Changing an antibody Fv against bis(5'-nucleosyl)-tetraphosphatase

The target is bis(5'-nucleosyl)-tetraphosphatase [asymmetrical]: MKTVHEYSAGSIIYRINKNEIEFLLVQSMLNRTWGFPKGHLEAGENNVQAAKREVYEEVGLRPNYDFNFKESLTYKITRDRLKTVTLFLSEFIPTQKIKLQKSEIGASKWVNLEEASKCLHYEELNEAQDYIKNEISR

The starting Fv, with VH and VL each numbered sequentially: VH: QVQLQQWGAGLLKPSETLSLTCGVYGEPFRNYFWSWVRQPPGKRLEWIGEIDPLGTTKYHPSLKSRVTISLDMSKNQFSLNLTSVTAADTAVYFCARIDTDHRYKDHPWGQGTLVTVSS VL: DIQMTQSPSFVSASVGDRVTITCRASQGVSDYLAWYQQKPGKAPKLVIYAIDNLGSGVPSRFSGSGSGTEFTLTISSLQPEDFATYYCQHSLGSVSFGQGTKLEIK

Folding the sequences together gives this model.
């Protein structure tokens, strides 16, 4: 067995604030990059189960998920290690409070698409923004 | 293709402030750490600190009290200020993009600036 | 802070030789491990990122391996342009570099 394949799942979390779509970014304590709440699947989990668990663990939220939106990215970590990250979409519920898992998450911030583009590879965010706009305009 | 070019004064007297600027060309700022690293003559590379596109900084603890790294998104530039220099701060200073996302195969560095602190 | 120690500090070798340089971290760095090449008067150039991935434009004679706290850089057949100083670097939590390994022509 030469290749190890890792799976992580999480969610793009958004809110509508003053008619603007904003996304919740979190900063990793480990690699210091900004991204979305996510983590490795545990034994017996599917992507949906892992996404819900990791979002709750890392940011303390149980948002409204839309599992019709899904984006997956597969990339090579090392020559013998592949990683697939699956991100769903969820809407923040304003009565909930963000509670960061300080061992893994150093900070969080709400940003619009323009702000996010400064610090993320945002192909997934453009698709998420377009999806949200279409759902809202119904 | 991303390229970094740096500029600033290379000769300082003790107690002055070192000020260097790094320009980023070829791609807009996105999803990167922008770092300053120095190399004293004949010694190893020393990381000074970094700034991300949201303005978040992290500095080496030994330099934290004297270092400021700043970002100007409108000019695609970031800068280093190091206050109260001494002869121990004599080094070649580099700006660099050091990435931890495992998705980028290009970690460009600036050309380097020799900073000499006279006695 | 995670300390990076390279061995050997110095290698004398001939064109065509196989050279291996070792880097040891004081604690695990996961896959946040890179190797840089630096020639006198020049900025470092990325050789390997994420343990074993070649940097842009880097020849296939360079390879990386390792895990946990022990990592190696291998040059399978030295060329004249490979004589330089090599540094390992971690980027887990913060950034630090090894003390360097100077590779000189015999």
């Amino acid at each position: 067995m030469k290749t190890v394949h890792e799976y992580s799942a999480g969610s793009i979390i958004y809110r509508i604030n003053k008619n603007e779509i904003e996304f919740l970014l979190v900063q990793s304590m480990l690699n210091r990059t900004w991204g979305f709440p996510k983590g490795h699947l545990e034994a017996g989990e599917n992507n949906v189960q892992a996404a819900k668990r990791e979002v709750y663990e890392e940011v303390g939220l149980r948002p409204n998920y839309d599992f019709n939106f899904k984006e997956s990215l597969t990339y090579k970590i090392t020559r013998d290690r592949l990683k697939t990250v699956t991100l769903f979409l969820s809407e923040f519920i304003p009565t909930q409070k963000i509670k960061l898992q300080k061992s893994e998450i150093g900070a969080s911030k709400w940003v619009n698409l323009e702000e996010a583009s400064k610090c993320l590879h945002y192909e997934e965010l453009n698709e998420a923004q377009d999806y949200i706009k279409n759902e809202i305009s119904r | 293709q991303v390229q970094l070019q740096q500029w600033g004064a290379g000769l300082l007297k003790p107690s002055e402030t070192l000020s260097l600027t790094c320009g980023v060309y070829g791609e807009p700022f996105r999803n990167y750490f922008w770092s300053w690293v120095r190399q004293p003559p004949g010694k190893r590379l020393e990381w000074i600190g970094e700034i991300d596109p949201l303005g978040t900084t992290k500095y080496h603890p030994s330099l934290k009290s004297r270092v400021t790294i700043s970002l100007d998104m409108s000019k695609n530039q970031f800068s280093l200020n190091l206050t109260s220099v001494t002869a121990a701060d004599t080094a070649v200073y580099f700006c660099a993009r050091i990435d931890t996302d495992h998705r980028y195969k290009d970690h460009p560095w600036g050309q380097g600036t020799l900073v000499t602190v006279s006695s | 802070d995670i300390q990076m120690t390279q061995s050997p500090s110095f290698v004398s070798a001939s064109v065509g030789d196989r050279v291996t340089i070792t880097c040891r971290a004081s604690q695990g760095v996961s896959d946040y491990l890179a190797w840089y090449q630096q020639k006198p008067g020049k900025a470092p150039k990325l050789v390997i990122y994420a343990i074993d991935n070649l940097g842009s434009g880097v020849p296939s004679r360079f390879s990386g391996s390792g895990s946990g706290t022990e990592f190696t850089l291998t040059i399978s057949s030295l060329q004249p342009e490979d004589f330089a100083t090599y540094y390992c670097q971690h980027s887990l939590g913060s950034v630090s570099f090894g003390q360097g390994t100077k590779l000189e022509i015999k």

Every structure and outcome here is a model's prediction, not an experimental measurement.

Step 1. VL Leu92 rests against target Leu30. Does valine in place of Leu92 make this binder stickier to the target?

Result: Yes, it is predicted to be stickier, and it becomes the baseline. Valine keeps the Leu30 contact, while VH Leu54 reaches target Glu115 and the VH Thr100 backbone gains a hydrogen bond to target Asn31. A more compact hydrophobic side chain may let the Fv settle better.

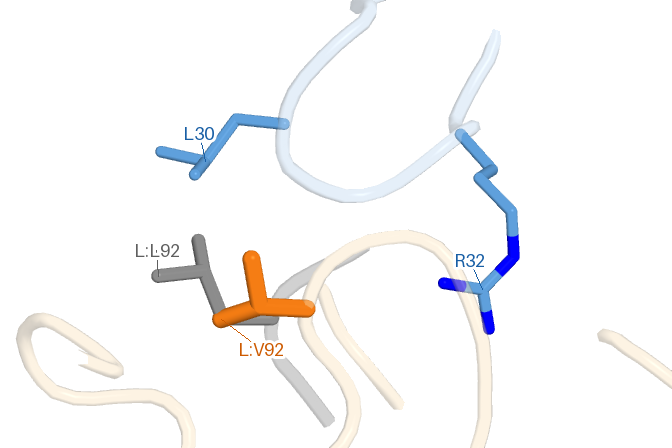
Valine (orange) in place of VL Leu92 (gray), with target Leu30 and Arg32 (blue). Here and below, any dashes link polar atoms that lie close in one sampled model; a bond that most other predictions lack is treated as absent in the text.

Step 2. VH Pro28 has no steady target contact, and the VL Gly93 backbone hydrogen-bonds to target Leu30 and Arg32. Are serine in place of Pro28 and arginine in place of Gly93 expected to increase affinity?

Result: Yes, an increase is expected, and both changes carry forward. Ser28 also lacks a steady contact, and Arg93 makes the same backbone bonds as glycine. The contacts do not explain the gain or show which change provides it.

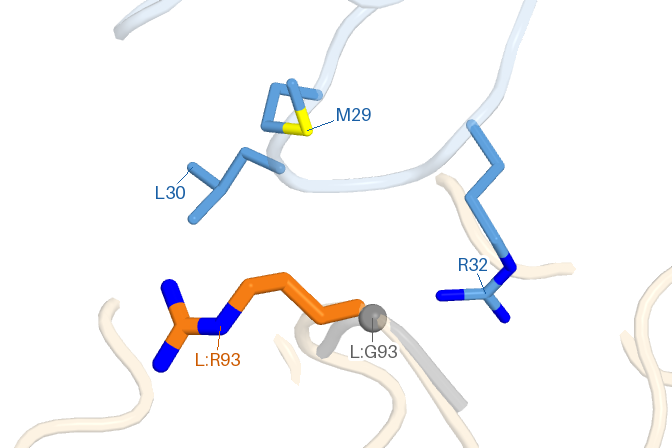
Arginine in place of VL Gly93, with target Met29, Leu30 and Arg32.

Step 3. VH Pro53 lies against Lys118 and Cys119 in a target helix. How is binding affected by histidine in place of Pro53?

Result: Negatively, by prediction, so proline stays. Histidine touches the same residues, and VH Asn31 adds a contact with target Leu120, so no lost contact accounts for the decline. Proline's rigidity may help shape this loop.

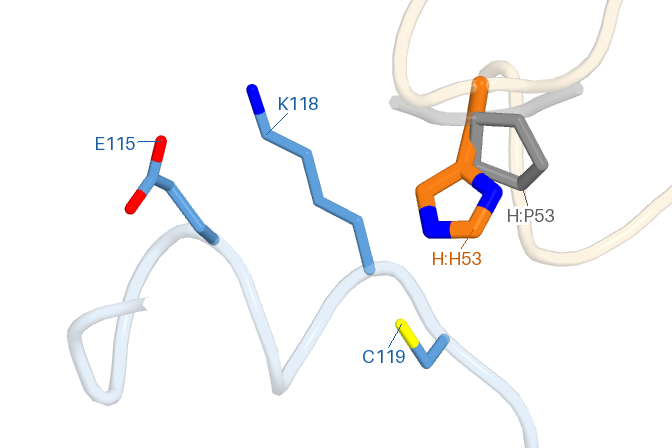
Histidine in place of VH Pro53, with target Glu115, Lys118 and Cys119.

Step 4. VL Val92 sits against target Leu30. Is the variant with glutamine in place of Val92 worse at binding than the baseline?

Result: Yes, it is predicted to be worse, and valine stays. Glutamine still meets Leu30, and VH Asn31 gains a hydrogen bond to the target Cys119 backbone. With valine ahead of both leucine and glutamine, this position seems to suit a short, nonpolar side chain.

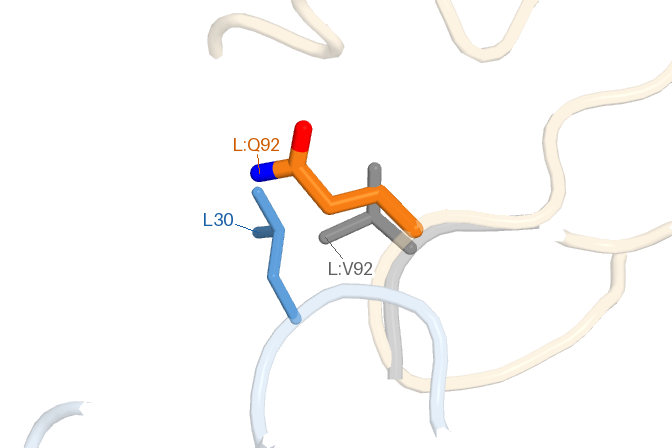
Glutamine in place of VL Val92, with target Leu30.

Step 5. VL Ala50 only grazes Ile77 and Thr78 on a target strand. Does tryptophan in place of Ala50 make the binder stickier?

Result: Yes, stickier in the model, and the change joins the baseline. Tryptophan lies across target Tyr75 and Ile77, while VH His102 meets target Tyr75 and VL Ile51 meets target Thr78. The large ring probably covers surface that alanine cannot reach, outweighing lost hydrogen bonds from VH Thr100 to target Asn31 and from VL Arg93 to target Arg32.

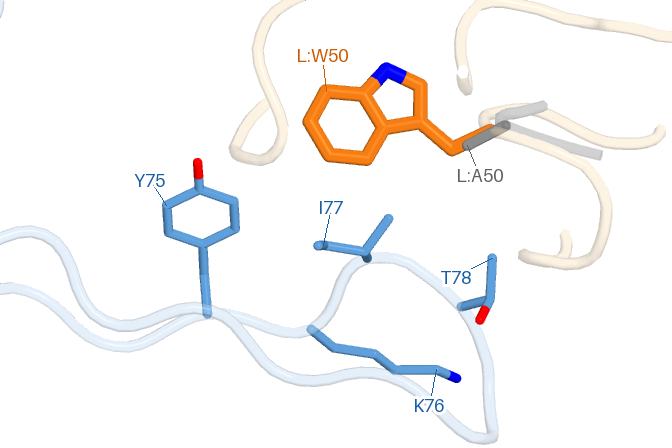
Tryptophan in place of VL Ala50, with target Tyr75, Lys76, Ile77 and Thr78.

Step 6. VH Arg103 leans on target His121. Is proline in place of Arg103 expected to increase affinity?

Result: No; a decrease is expected, and the baseline stands. Proline merely brushes target Lys76, and VH His102 loses target Tyr75. New contacts elsewhere, including VH Asn31 with target His121, apparently fail to compensate. Proline probably lacks the reach for His121 and may bend the loop.

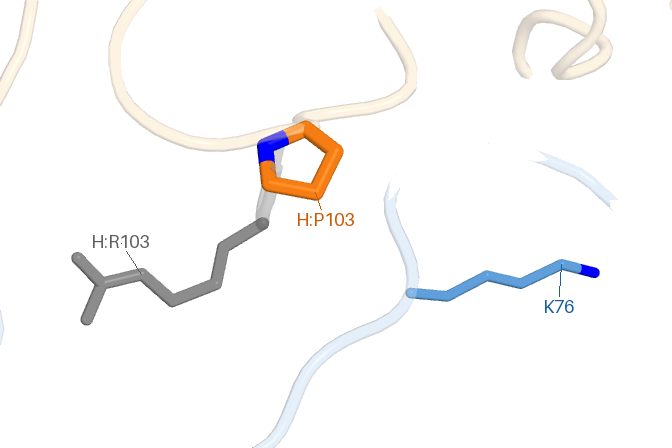
Proline in place of VH Arg103, with target Lys76 and the old binder overlaid on the new pose.

Step 7. VH Asn31 hydrogen-bonds to the target backbone at Lys118, Cys119 and Leu120, and VL Trp50 covers target Tyr75 and Ile77. How is binding affected by arginine in place of Asn31 together with phenylalanine in place of Trp50?

Result: Negatively, the model predicts, so neither is kept. Arg31 retains the Lys118 bond but trades the others for packing against target Cys119, Leu120 and His121. The smaller Phe50 ring reaches Ile77 but misses Tyr75. Either loss could be responsible.

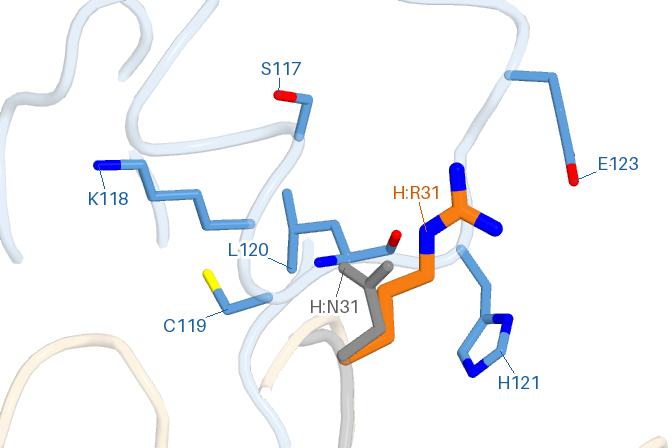
Arginine in place of VH Asn31, with target Lys118, Cys119, Leu120 and His121.

Step 8. VH Asp52 hydrogen-bonds to target Trp34. VL Asp52 touches target Thr78 and Arg79 and bonds to the latter's backbone. Is the variant with serine in place of VH Asp52 and threonine in place of VL Asp52 worse at binding than the baseline?

Result: Yes, it is predicted to be far worse, and both aspartates stay. VH Ser52 meets target Gly106, and VL Thr52 has no steady partner. The Fv shifts, parting VH Phe33, Glu50 and Pro53 from target Thr33, Arg32 and Lys118, respectively. One or both aspartates probably anchor the pose.

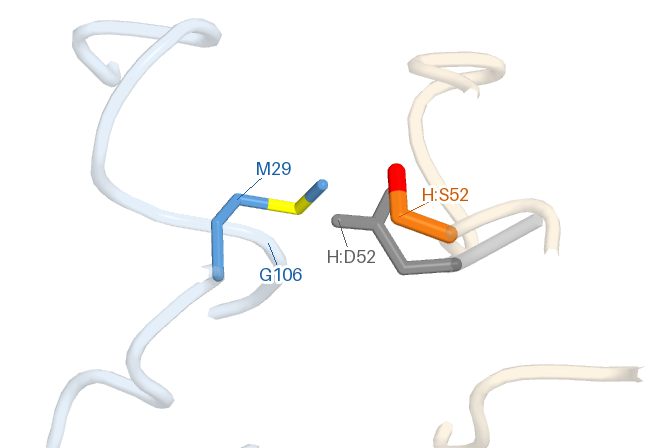
Serine in place of VH Asp52, with target Met29 and Gly106 and the old binder overlaid on the new pose.

Step 9. VH Asp52 bonds to target Trp34, while VL Ser30 just skims target Leu30. Do glutamate in place of VH Asp52 and alanine in place of VL Ser30 make the binder stickier?

Result: No, it is predicted to be about equally sticky, and the baseline is unchanged. Glu52 keeps the hydrogen bond and also presses against Trp34; Ala30 has no steady contact. Either acid seems able to serve Trp34, though the two changes could be offsetting each other.

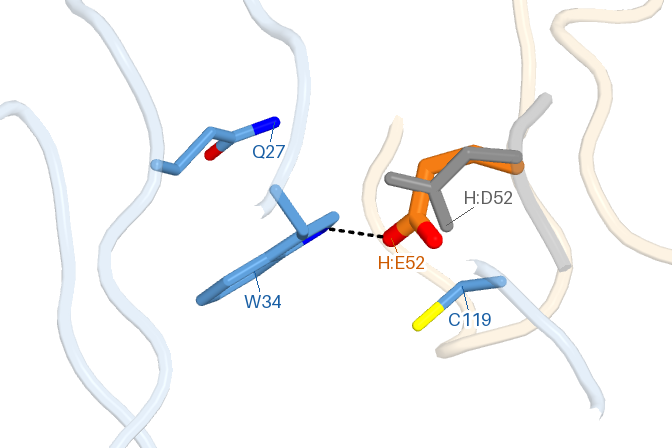
Glutamate in place of VH Asp52, with target Gln27, Trp34 and Cys119.

Step 10. VH Phe33 rests on target Arg32 and Thr33, and VL Ile51 on target Thr78. Are tryptophan in place of Phe33 and alanine in place of Ile51 expected to increase affinity?

Result: No; a large decrease is expected, and both are dropped. Trp33 adds contact with target Trp34 and a hydrogen bond to the Arg32 backbone. However, VL Ala51 and Asp52 lose their hold on target Thr78, and VL Trp50 moves from target Tyr75 to Thr78. The bulkier ring, the trimmed isoleucine or both may unsettle VL along this strand.

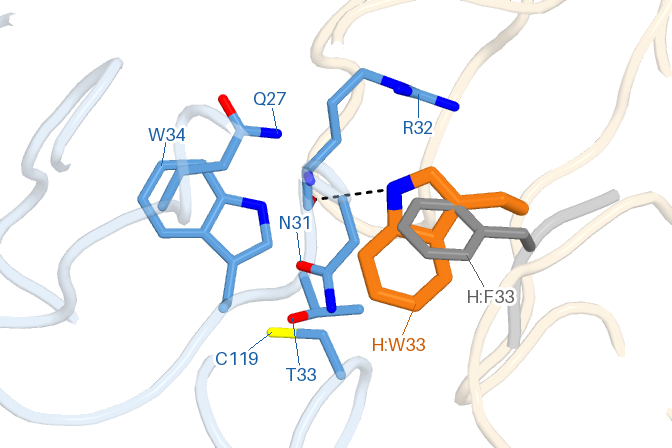
Tryptophan in place of VH Phe33, with target Arg32, Thr33 and Trp34.

Step 11. VH Lys58 lies alongside target Arg32. How is binding affected by asparagine in place of Lys58?

Result: It isn't, really, according to the prediction, and lysine stays. Asparagine also touches Arg32, which suggests that a positive charge matters little here.

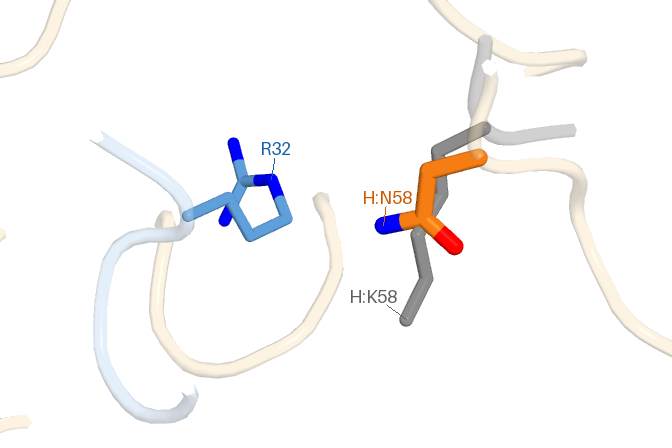
Asparagine in place of VH Lys58, with target Arg32.

Step 12. In the current baseline, VL Arg93 rests against target Leu30 and shares a backbone hydrogen bond with it. Is the variant with serine in place of Arg93 worse at binding?

Result: Yes, computed binding is worse, so arginine stays. Serine preserves the bond but loses the packing. Arginine's long side chain probably supplies useful contact, which would also fit step 2.

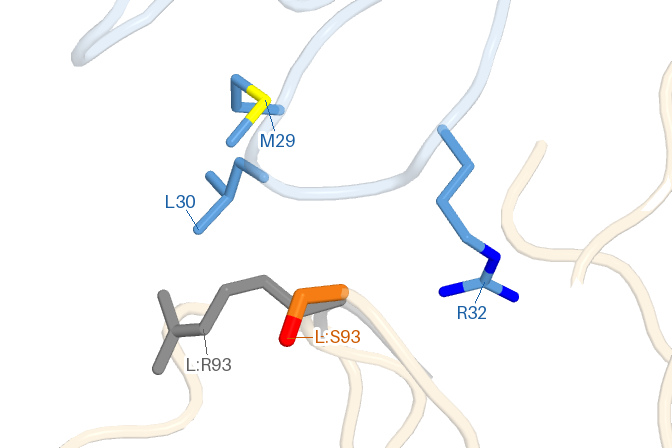
Serine in place of VL Arg93, with target Met29, Leu30 and Arg32.

Step 13. VH Glu50 sits against target Arg32 and forms a salt bridge with it. Does proline in place of Glu50 make the binder stickier?

Result: No, it is predicted to be far less sticky, and glutamate stays. Proline hardly reaches Arg32, and the VL Ser91 backbone also loses its hydrogen bond to that residue. Removing the arginine's charge partner is the likely cost, though proline may distort the backbone too.

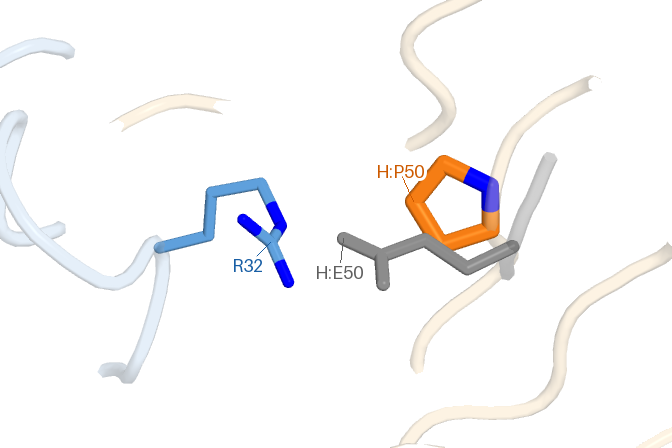
Proline in place of VH Glu50, with target Arg32.

Step 14. The VH Phe33 ring contacts target Arg32 and Thr33. Is arginine in place of Phe33 expected to increase affinity?

Result: No; a decrease is expected, and phenylalanine stays. The new arginine bonds to the Arg32 backbone but loses Thr33 and brings its positive charge close to that of Arg32. VL Tyr32 and Val92 also lose contact with target Leu30. Repulsion and lost packing probably outweigh the added hydrogen bonding.

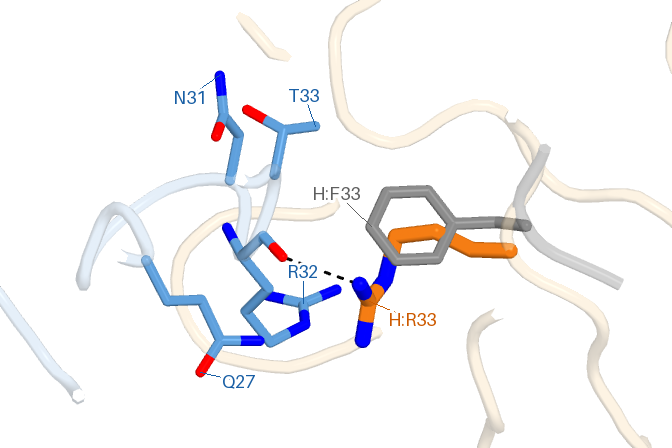
Arginine in place of VH Phe33, with target Gln27, Asn31, Arg32 and Thr33.

Step 15. VH Arg103 touches target His121. How is binding affected by tyrosine in place of Arg103?

Result: Positively, by prediction, and this becomes the baseline. Tyrosine keeps the His121 contact, and VH Tyr32 gains hydrogen bonds to the target backbone at Trp34 and Cys119. A flat aromatic ring may fit the histidine better than flexible arginine does, while offering the reach that proline lacks.

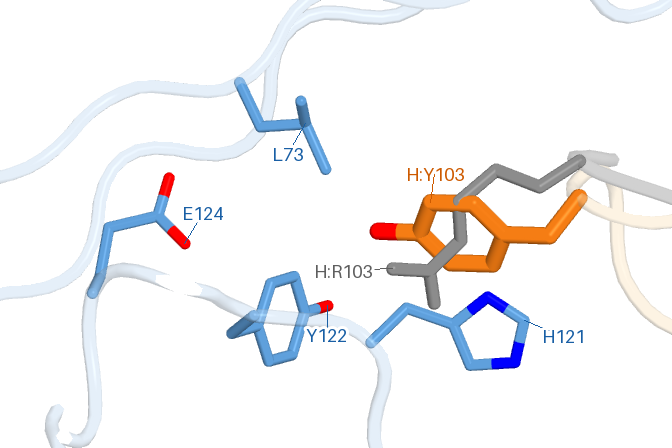
Tyrosine in place of VH Arg103, with target Leu73, His121, Tyr122 and Glu124.

Step 16. VH Tyr104 also lies against target His121. Is the variant with isoleucine in place of Tyr104 worse at binding than the baseline?

Result: Yes, it is predicted to be worse, and tyrosine stays. Isoleucine finds no steady partner, and VH Tyr32 loses its new hydrogen bonds and its contact with target Thr33, although VH Asn31 gains bonds nearby. The Tyr104 ring may both hold His121 and help position VH Tyr32.

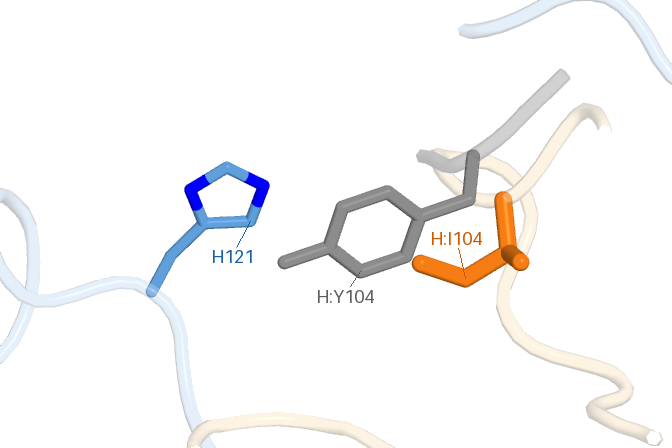
Isoleucine in place of VH Tyr104, with target His121.

The best design overall comes from step 15 and is predicted to bind far better than the start, with a confidently modelled interface. It carries VH Ser28 and Tyr103 and VL Trp50, Val92 and Arg93.

Its sequence: VH: QVQLQQWGAGLLKPSETLSLTCGVYGESFRNYFWSWVRQPPGKRLEWIGEIDPLGTTKYHPSLKSRVTISLDMSKNQFSLNLTSVTAADTAVYFCARIDTDHYYKDHPWGQGTLVTVSS VL: DIQMTQSPSFVSASVGDRVTITCRASQGVSDYLAWYQQKPGKAPKLVIYWIDNLGSGVPSRFSGSGSGTEFTLTISSLQPEDFATYYCQHSVRSVSFGQGTKLEIK

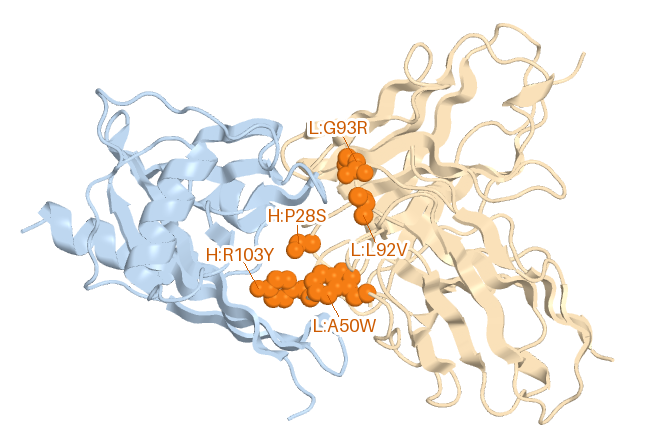
The final complex, with the target pale blue, the binder pale orange and the side chains that differ from the start as orange spheres.

Around target Arg32, Thr33 and Trp34, the predictions favor glutamate at VH 50 for the salt bridge, phenylalanine at VH 33 for packing, and an acid at VH 52 for the hydrogen bond. Beside target Leu30, they favor compact, nonpolar valine at VL 92 and long arginine at VL 93. Along the target strand from Tyr75 to Arg79, they favor tryptophan at VL 50, probably supported by VL Ile51 and Asp52, which are tested only in paired changes. Target His121 is best served by tyrosines at VH 103 and 104, and the nearby helix by proline at VH 53.

The predictions argue against proline at VH 50 or 103, a positive charge at VH 33, and giving up both aspartates at VH and VL 52. They also caution against judging a change by one added hydrogen bond, since several variants gain one and are still predicted to bind less well.